A tryptophan sits in a loop of our target, a bacterial DUF7674 domain-containing protein, and it is the most distinctive residue of the site. Beside it run helices carrying a histidine, phenylalanines and several acidic side chains. We followed a helical minibinder against this surface as a script tried one change at a time. The structures and every shift in binding were computed, and none was checked by experiment.

The target sequence: MNSKKLNMMLIENFPNLIDKYNEEVEWQEGDDTGSHTVYGDVLAPYLIECIVQNNESEVIKILKFIERILELNIKYSDEVIAFSILERIEYEYRNSILLNSNYGELSKKVIEEIRKFNSQ

The starting binder: GDEDMAELFADVRALEARVRAHAGKMSPERYEDLLGMVRPVIRMLRSGKSSKKKRKRIRKKRRRIRRLLRFLIRSHELEEEEEQ

Folding the sequences together gives this model.
């Protein structure tokens, strides 16, 4: 798994994000832009927007997509999900019933590790 | 203004130096991810023209680079502790 493939997965599953993706990468490395940037500055803000708007169906879709990436059990993509998505979300929205009710099992384990990491 | 951009440039240069100083304390892939975030910011700072949108974009990316560096350093320290 490399950044190009992981970024392609994002756009294939969320084609409505193509304009935000292009805006983010055009001033950087273009299609070679790392996935920490793409997931952190494109997917994470979109997820936050959906949480703020109580768009439950889209939040669930995003969390299922994240769970599917974790199911690949690949170090690079796991780090991108953990740091660029879940750490930020856990920090800002740790008490969200919408999120806590809909995390997949692998995502819950990552969240627990983030909480332990941050409590030290 | 121009003083704001000079301060941002100095901050980003210092952050780049911190990233390079930690090259031996992370995997090559993690290091290249960090440098891949730093290089576009340096290019934008060197372009010369200042704007509110440009400064906001640089500050946002600077914060993310700092957070990622901290995360990777912490992750490396934990991996060393487990190996010992």
């Amino acid at each position: 798994m490399n950044s190009k493939k992981l970024n392609m997965m994002l756009i294939e599953n969320f084609p409505n994000l193509i304009d935000k993706y292009n805006e983010e990468v055009e001033w950087q490395e273009g299609d070679d832009t790392g996935s920490h940037t793409v997931y952190g500055d494109v997917l994470a803000p979109y997820l936050i927007e959906c949480i703020v708007q109580n768009n439950e169906s889209e939040v669930i879709k995003i969390l299922k997509f994240i769970e599917r990436i974790l199911e690949l059990n690949i170090k690079y993509s796991d780090e991108v999900i953990a740091f660029s998505i879940l750490e930020r979300i856990e920090y800002e929205y740790r008490n969200s019933i919408l999120l806590n009710s809909n995390y997949g099992e692998l995502s819950k384990k990552v969240i627990e590790e983030i909480r332990k990491f941050n409590s030290q | 203004g121009d003083e704001d951009m000079a301060e941002l440039f100095a901050d980003v240069r210092a952050l780049e130096a911190r990233v390079r100083a930690h090259a031996g304390k992370m995997s090559p892939e993690r290091y290249e991810d960090l440098l891949g975030m730093v290089r576009p910011v340096i290019r934008m700072l060197r372009s010369g023209k200042s704007s509110k949108k440009k400064r906001k974009r640089i500050r946002k990316k600077r914060r993310r680079i700092r957070r990622l560096l901290r995360f990777l350093i912490r992750s490396h320290e934990l991996e060393e502790e487990e190996e010992q």

At the start, the binder's second helix lay against the target's W27 loop. Its third helix ran from that loop past the target's D41 and on to F83 and F117.

## Round 1: position 75

The first change was S to K at position 75, and computed binding went up. The serine, on the third helix, had made no lasting contact, while the lysine just reached the target's E79 and F117. The binder's R64 also gained a hydrogen bond to the backbone of target G40, giving up some packing against target D41. The longer side chain may have helped, though such light contacts explain little. This design became the running best.

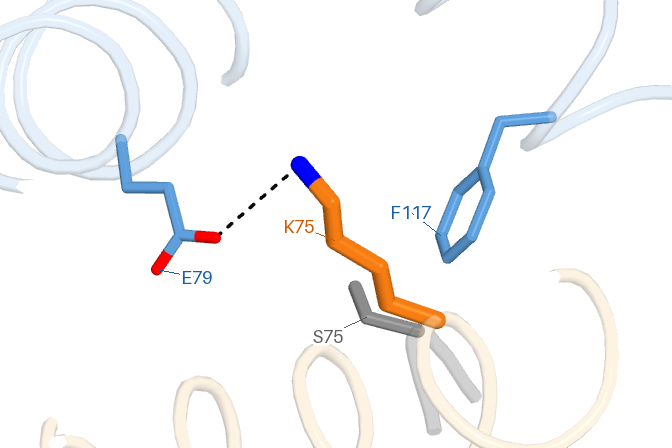
S to K at binder position 75 near target E79 and F117, with the old side chain in gray, the new one in orange and the target's residues in blue. Here and below, any dashes link polar atoms that lie close in one sampled model; the description keeps to bonds found in a majority of the models.

## Round 2: position 40

With P to A at position 40, computed binding went down sharply. Alanine kept the proline's contacts from the second helix to the target's W27 and Q28. Nearby, however, the binder's R57 left that tryptophan and paired with target E24. Proline rings often stack well against aromatic ones, and this one may have helped seat the binder on the loop. The proline stayed.

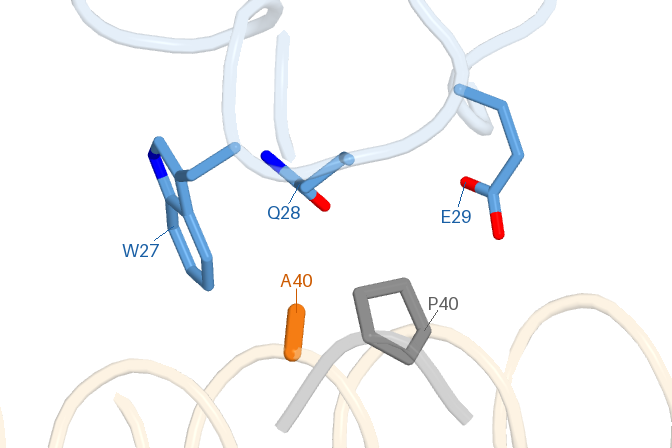
P to A at binder position 40, with target W27, Q28 and E29.

## Round 3: position 60

Changing K to N at position 60 left computed binding about level. The lysine, on the third helix, had rested against the target's D41, and the asparagine hydrogen-bonded to it instead. A positive charge seemed dispensable here, but with nothing gained, the running best kept its lysine.

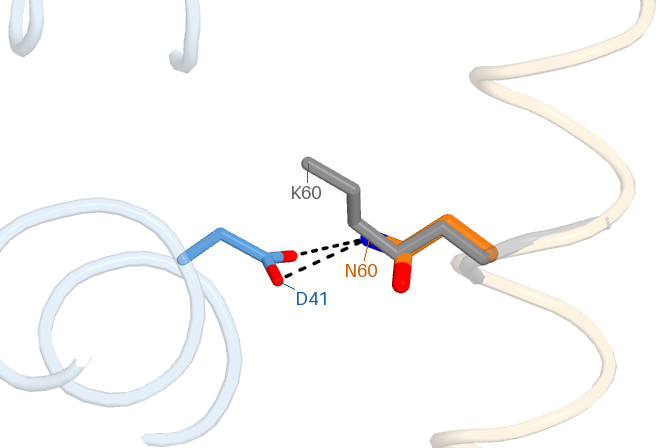
K to N at binder position 60, with target D41.

## Round 4: position 74

Next came R to F at position 74, and computed binding held steady. Both side chains leaned on the target's F117 from the third helix, though the binder's L78 now lost touch with that ring. The long stem of an arginine can cover an aromatic surface, and a phenylalanine apparently offered no net advantage. The change was set aside.

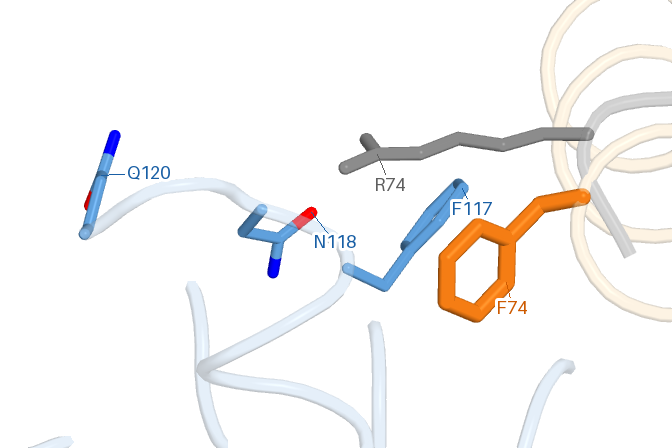
R to F at binder position 74, with target F117, N118 and Q120.

## Round 5: position 68

Computed binding went down with L to Q at position 68. This third-helix leucine had nestled against the target's H36 and F83. Glutamine kept both contacts and added a hydrogen bond to the histidine, while the binder's R67 slipped off target F83. A polar amide must shed water to sit among those rings, and the new bond probably did not repay that cost. Leucine remained.

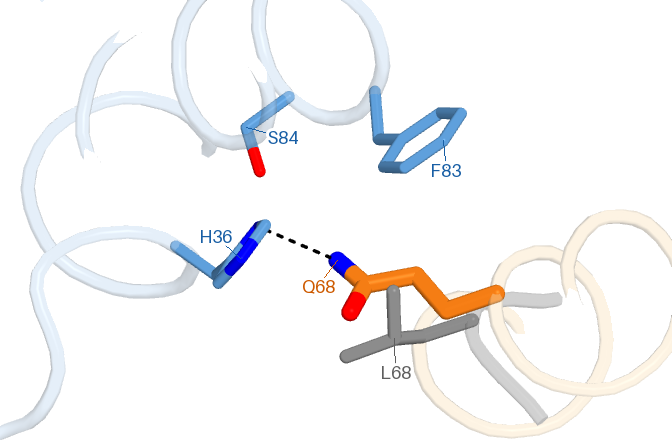
L to Q at binder position 68, with target H36, F83 and S84.

## Round 6: position 43

For R to M at position 43, computed binding went down. From the second helix, the arginine had formed a salt bridge with the target's E29 and a hydrogen bond to the backbone of target Q28. Methionine, uncharged and with no side-chain donor, could replace neither and found no stable partner. Losing that polar grip on the loop was the likely cause, and the arginine was retained.

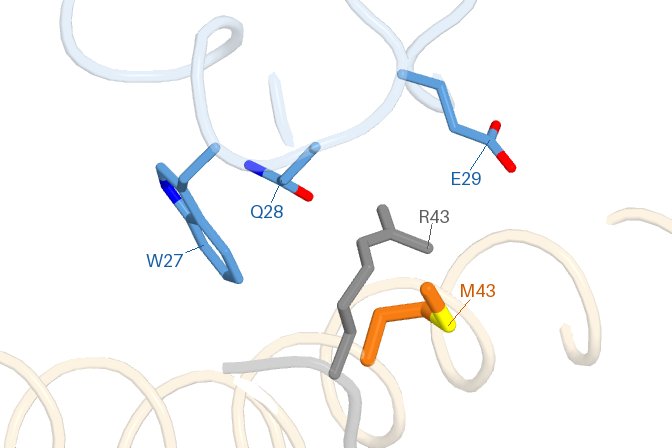
R to M at binder position 43, with target W27, Q28 and E29.

## Round 7: position 40

The change P to S at position 40 sent computed binding a long way down. Serine still touched the target's W27 and Q28, and it added a hydrogen bond to the glutamine. As with alanine, though, the binder's R57 moved from target W27 to E24, and this time the binder's K61 also lost its hydrogen bond to target T37. A hydroxyl seemed a poor substitute for the proline ring, and the running best stood.

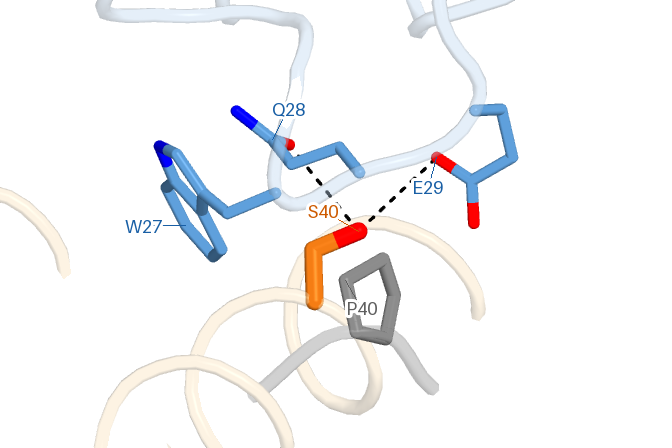
P to S at binder position 40, with target W27, Q28 and E29.

## Round 8: position 75

After K to M at position 75, computed binding was essentially unchanged. The lysine had grazed the target's E79 and F117, and methionine grazed only the phenylalanine. Since a neutral side chain did about as well, the earlier gain over serine probably owed more to length than to charge. Lysine was carried forward.

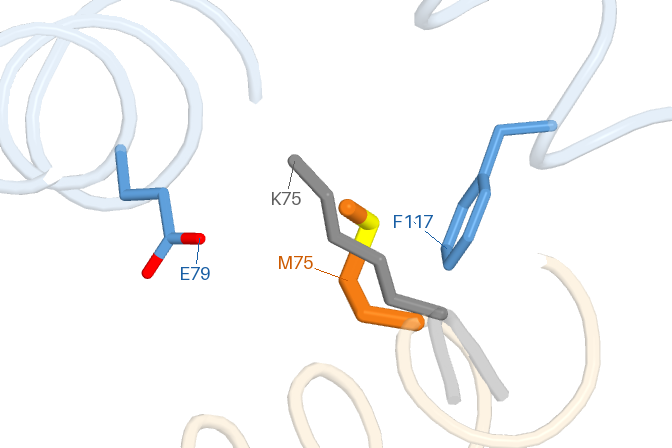
K to M at binder position 75, with target E79 and F117.

## Round 9: position 60

Trying K to R at position 60 made no real difference to computed binding. Arginine kept the lysine's contact with the target's D41 and formed salt bridges with both that residue and target E24. Such pairs compete with water, which may be why they brought no benefit here. The change was not kept.

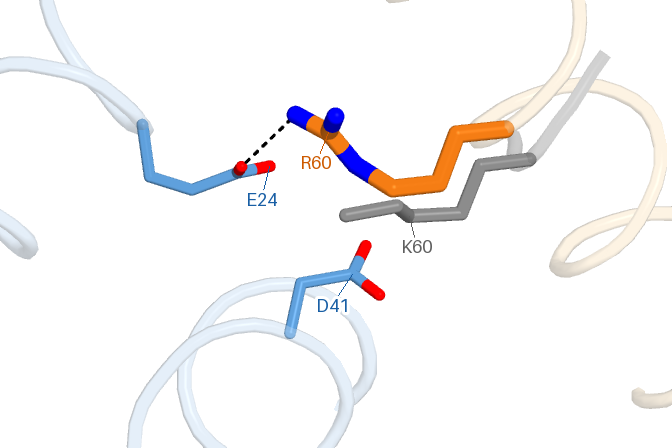
K to R at binder position 60, with target E24 and D41.

## Round 10: position 37

Computed binding went down steeply on changing M to P at position 37. The methionine had only brushed the target's H36 and T37, and proline sat more closely against the histidine. But the binder's K61 and R64 lost their hydrogen bonds to target T37 and G40, respectively. Proline lacks the backbone hydrogen that a helix relies on, so it may have distorted the second helix and shifted the fit. Methionine stayed.

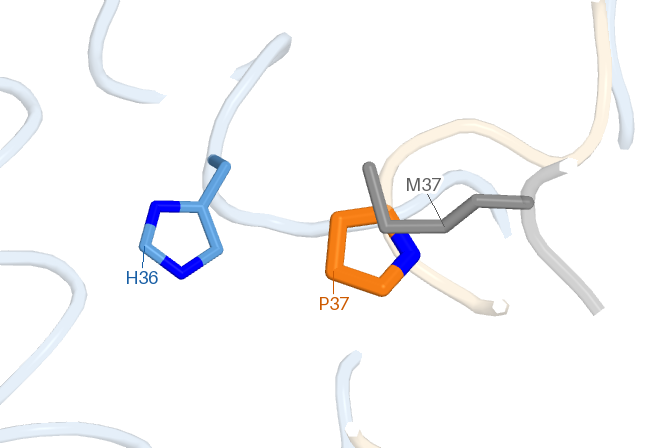
M to P at binder position 37, with target H36 and the old binder laid onto the new pose.

## Round 11: position 78

Then came L to P at position 78, and computed binding went down by a large margin. The leucine, late in the third helix, had lain against the target's F117. Proline made no lasting contact, and the binder's F71 came away from that ring too. The leucine's contact had vanished in round 4 without a net penalty, so a disrupted helix seemed the likelier explanation. The running best kept its leucine.

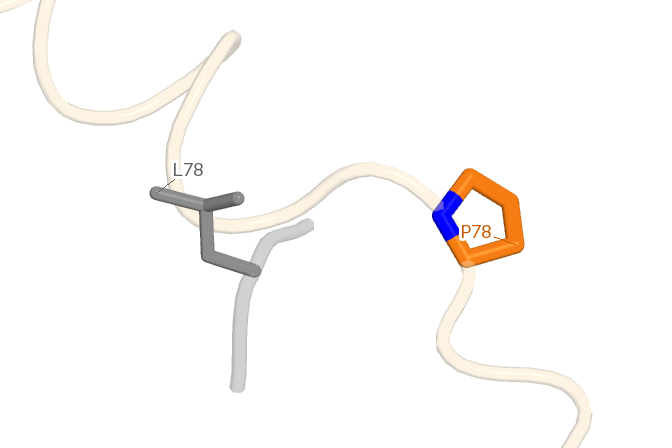
L to P at binder position 78, with the old binder laid onto the new pose and no target residue close enough to be drawn.

## Round 12: position 60

With K to F at position 60, computed binding went down. Where lysine had rested on the target's D41, the ring merely skimmed that residue and target R88. The binder's K53 also lost a salt bridge to target E23. Asparagine and arginine had both been tolerated, so this charged patch appeared to prefer a polar neighbour. Lysine again remained.

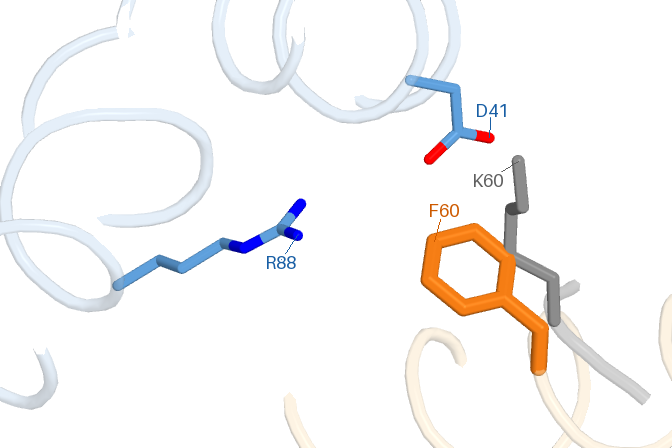
K to F at binder position 60, with target D41 and R88.

## Round 13: position 71

Changing F to L at position 71 made computed binding go up substantially. From the third helix, the phenylalanine had contacted the target's F83 and F117. Leucine kept both and also touched target E87. Elsewhere, the binder's P40 reached target E29, and its R64 moved away from the like-charged target R88, regained its packing against target D41 and switched its backbone hydrogen bond from target G40 to H36. The smaller, branched side chain plausibly fitted better among the target's rings and let the whole helix settle. This design became the running best.

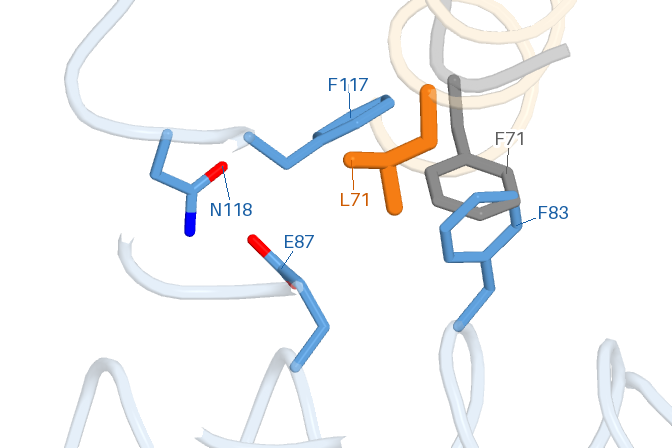
F to L at binder position 71, with target F83, E87, F117 and N118.

## Round 14: position 40

For P to T at position 40, computed binding went far down. Proline had been touching the target's W27, Q28 and E29, whereas threonine held only the glutamine, with a hydrogen bond to it. The binder's V41 and K61 also lost the tryptophan. Each replacement for this proline had cost some contact with target W27, suggesting that it organised the binder around that ring. It stayed in place.

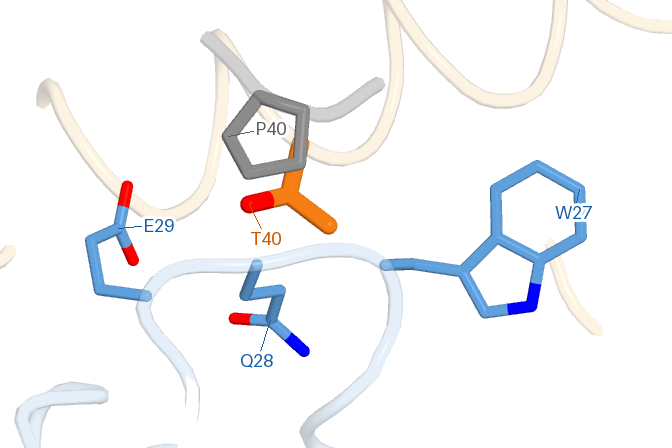
P to T at binder position 40, with target W27, Q28 and E29.

## Round 15: position 27

Computed binding went down after S to L at position 27. The serine sat in a binder loop with no regular target contact, and leucine only grazed the target's K75. The binder's own K75 lost its hold on target F117, and like charges drew together, including the binder's R64 and target R88. Leucine may have disturbed the loop, but the contacts gave no clear cause. Serine was retained.

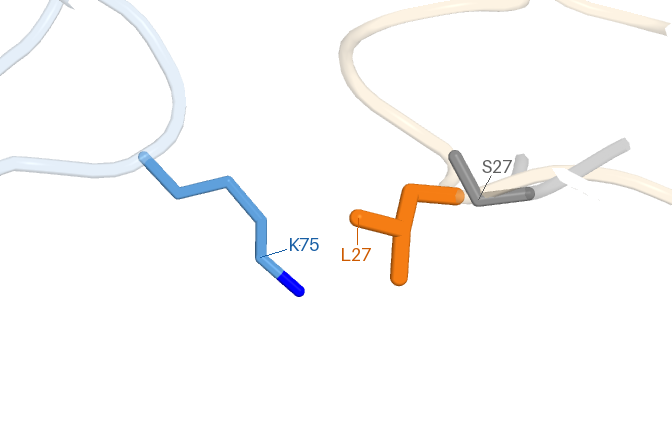
S to L at binder position 27, with target K75.

## Round 16: position 67

The change R to F at position 67 drove computed binding down heavily. This third-helix arginine had formed a salt bridge with the target's E87. Phenylalanine lay against the same glutamate with no charge to offer it, and the binder's K75 lost contact with target F117. Trading a charge partner for a nonpolar ring beside an acid probably accounted for much of the drop. The arginine stayed.

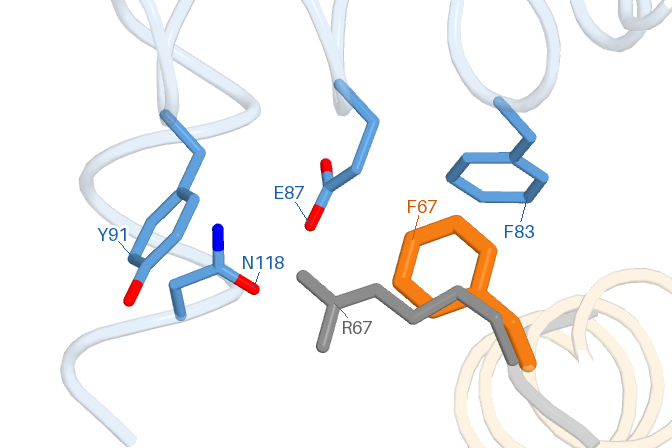
R to F at binder position 67, with target F83, E87, Y91 and N118.

## Round 17: position 78

With L to M at position 78, computed binding stayed about where it was. Methionine lay against the target's F117 as leucine had, while the binder's R74 lost contact with target Q120. Unlike proline, both residues are comfortable in a helix, which may explain the tie. The change was not adopted.

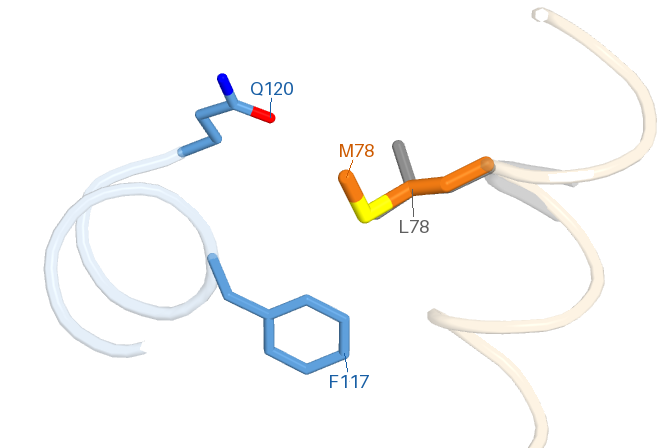
L to M at binder position 78, with target F117 and Q120.

## What this target wants

The best design overall came from round 13 and carried S to K at position 75 together with F to L at position 71. Its computed binding was far above that of the starting binder, and its interface was predicted with confidence. In that model the binder's K75 lay against both F83 and F117 of the target.

Its sequence: GDEDMAELFADVRALEARVRAHAGKMSPERYEDLLGMVRPVIRMLRSGKSSKKKRKRIRKKRRRIRRLLRLLIRKHELEEEEEQ

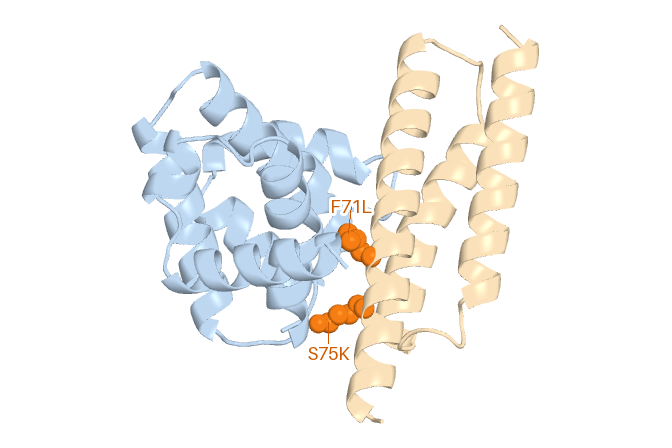
The whole final complex, with the target in pale blue, the binder in pale orange and the side chains that differ from the start as orange spheres.

At the target's W27 loop, the predictions favored proline at binder position 40 and arginine at 43, the latter pairing with target E29. The binder's V41, M44, R57 and K61 completed the surround of the tryptophan, though none of them was varied. In the middle of the site, the binder's K61 and R64, also untested, paired with target D41, while position 60 accepted any of the polar residues tried.

Over the target's H36, F83 and F117, the predictions favored leucine at binder positions 68 and 71, with arginine at 67 to meet target E87. Further along, there was more freedom: arginine or phenylalanine at binder position 74, a long side chain such as lysine or methionine at 75, and leucine or methionine at 78.

They disfavored replacing the binder's P40, adding proline at helical positions 37 or 78, making position 68 polar, and putting the nonpolar residues tried at 27, 43, 60 or 67. Extra hydrogen bonds and salt bridges did not by themselves raise computed binding, and its largest gain came from a smaller hydrophobic side chain that appeared to fit the target's rings better.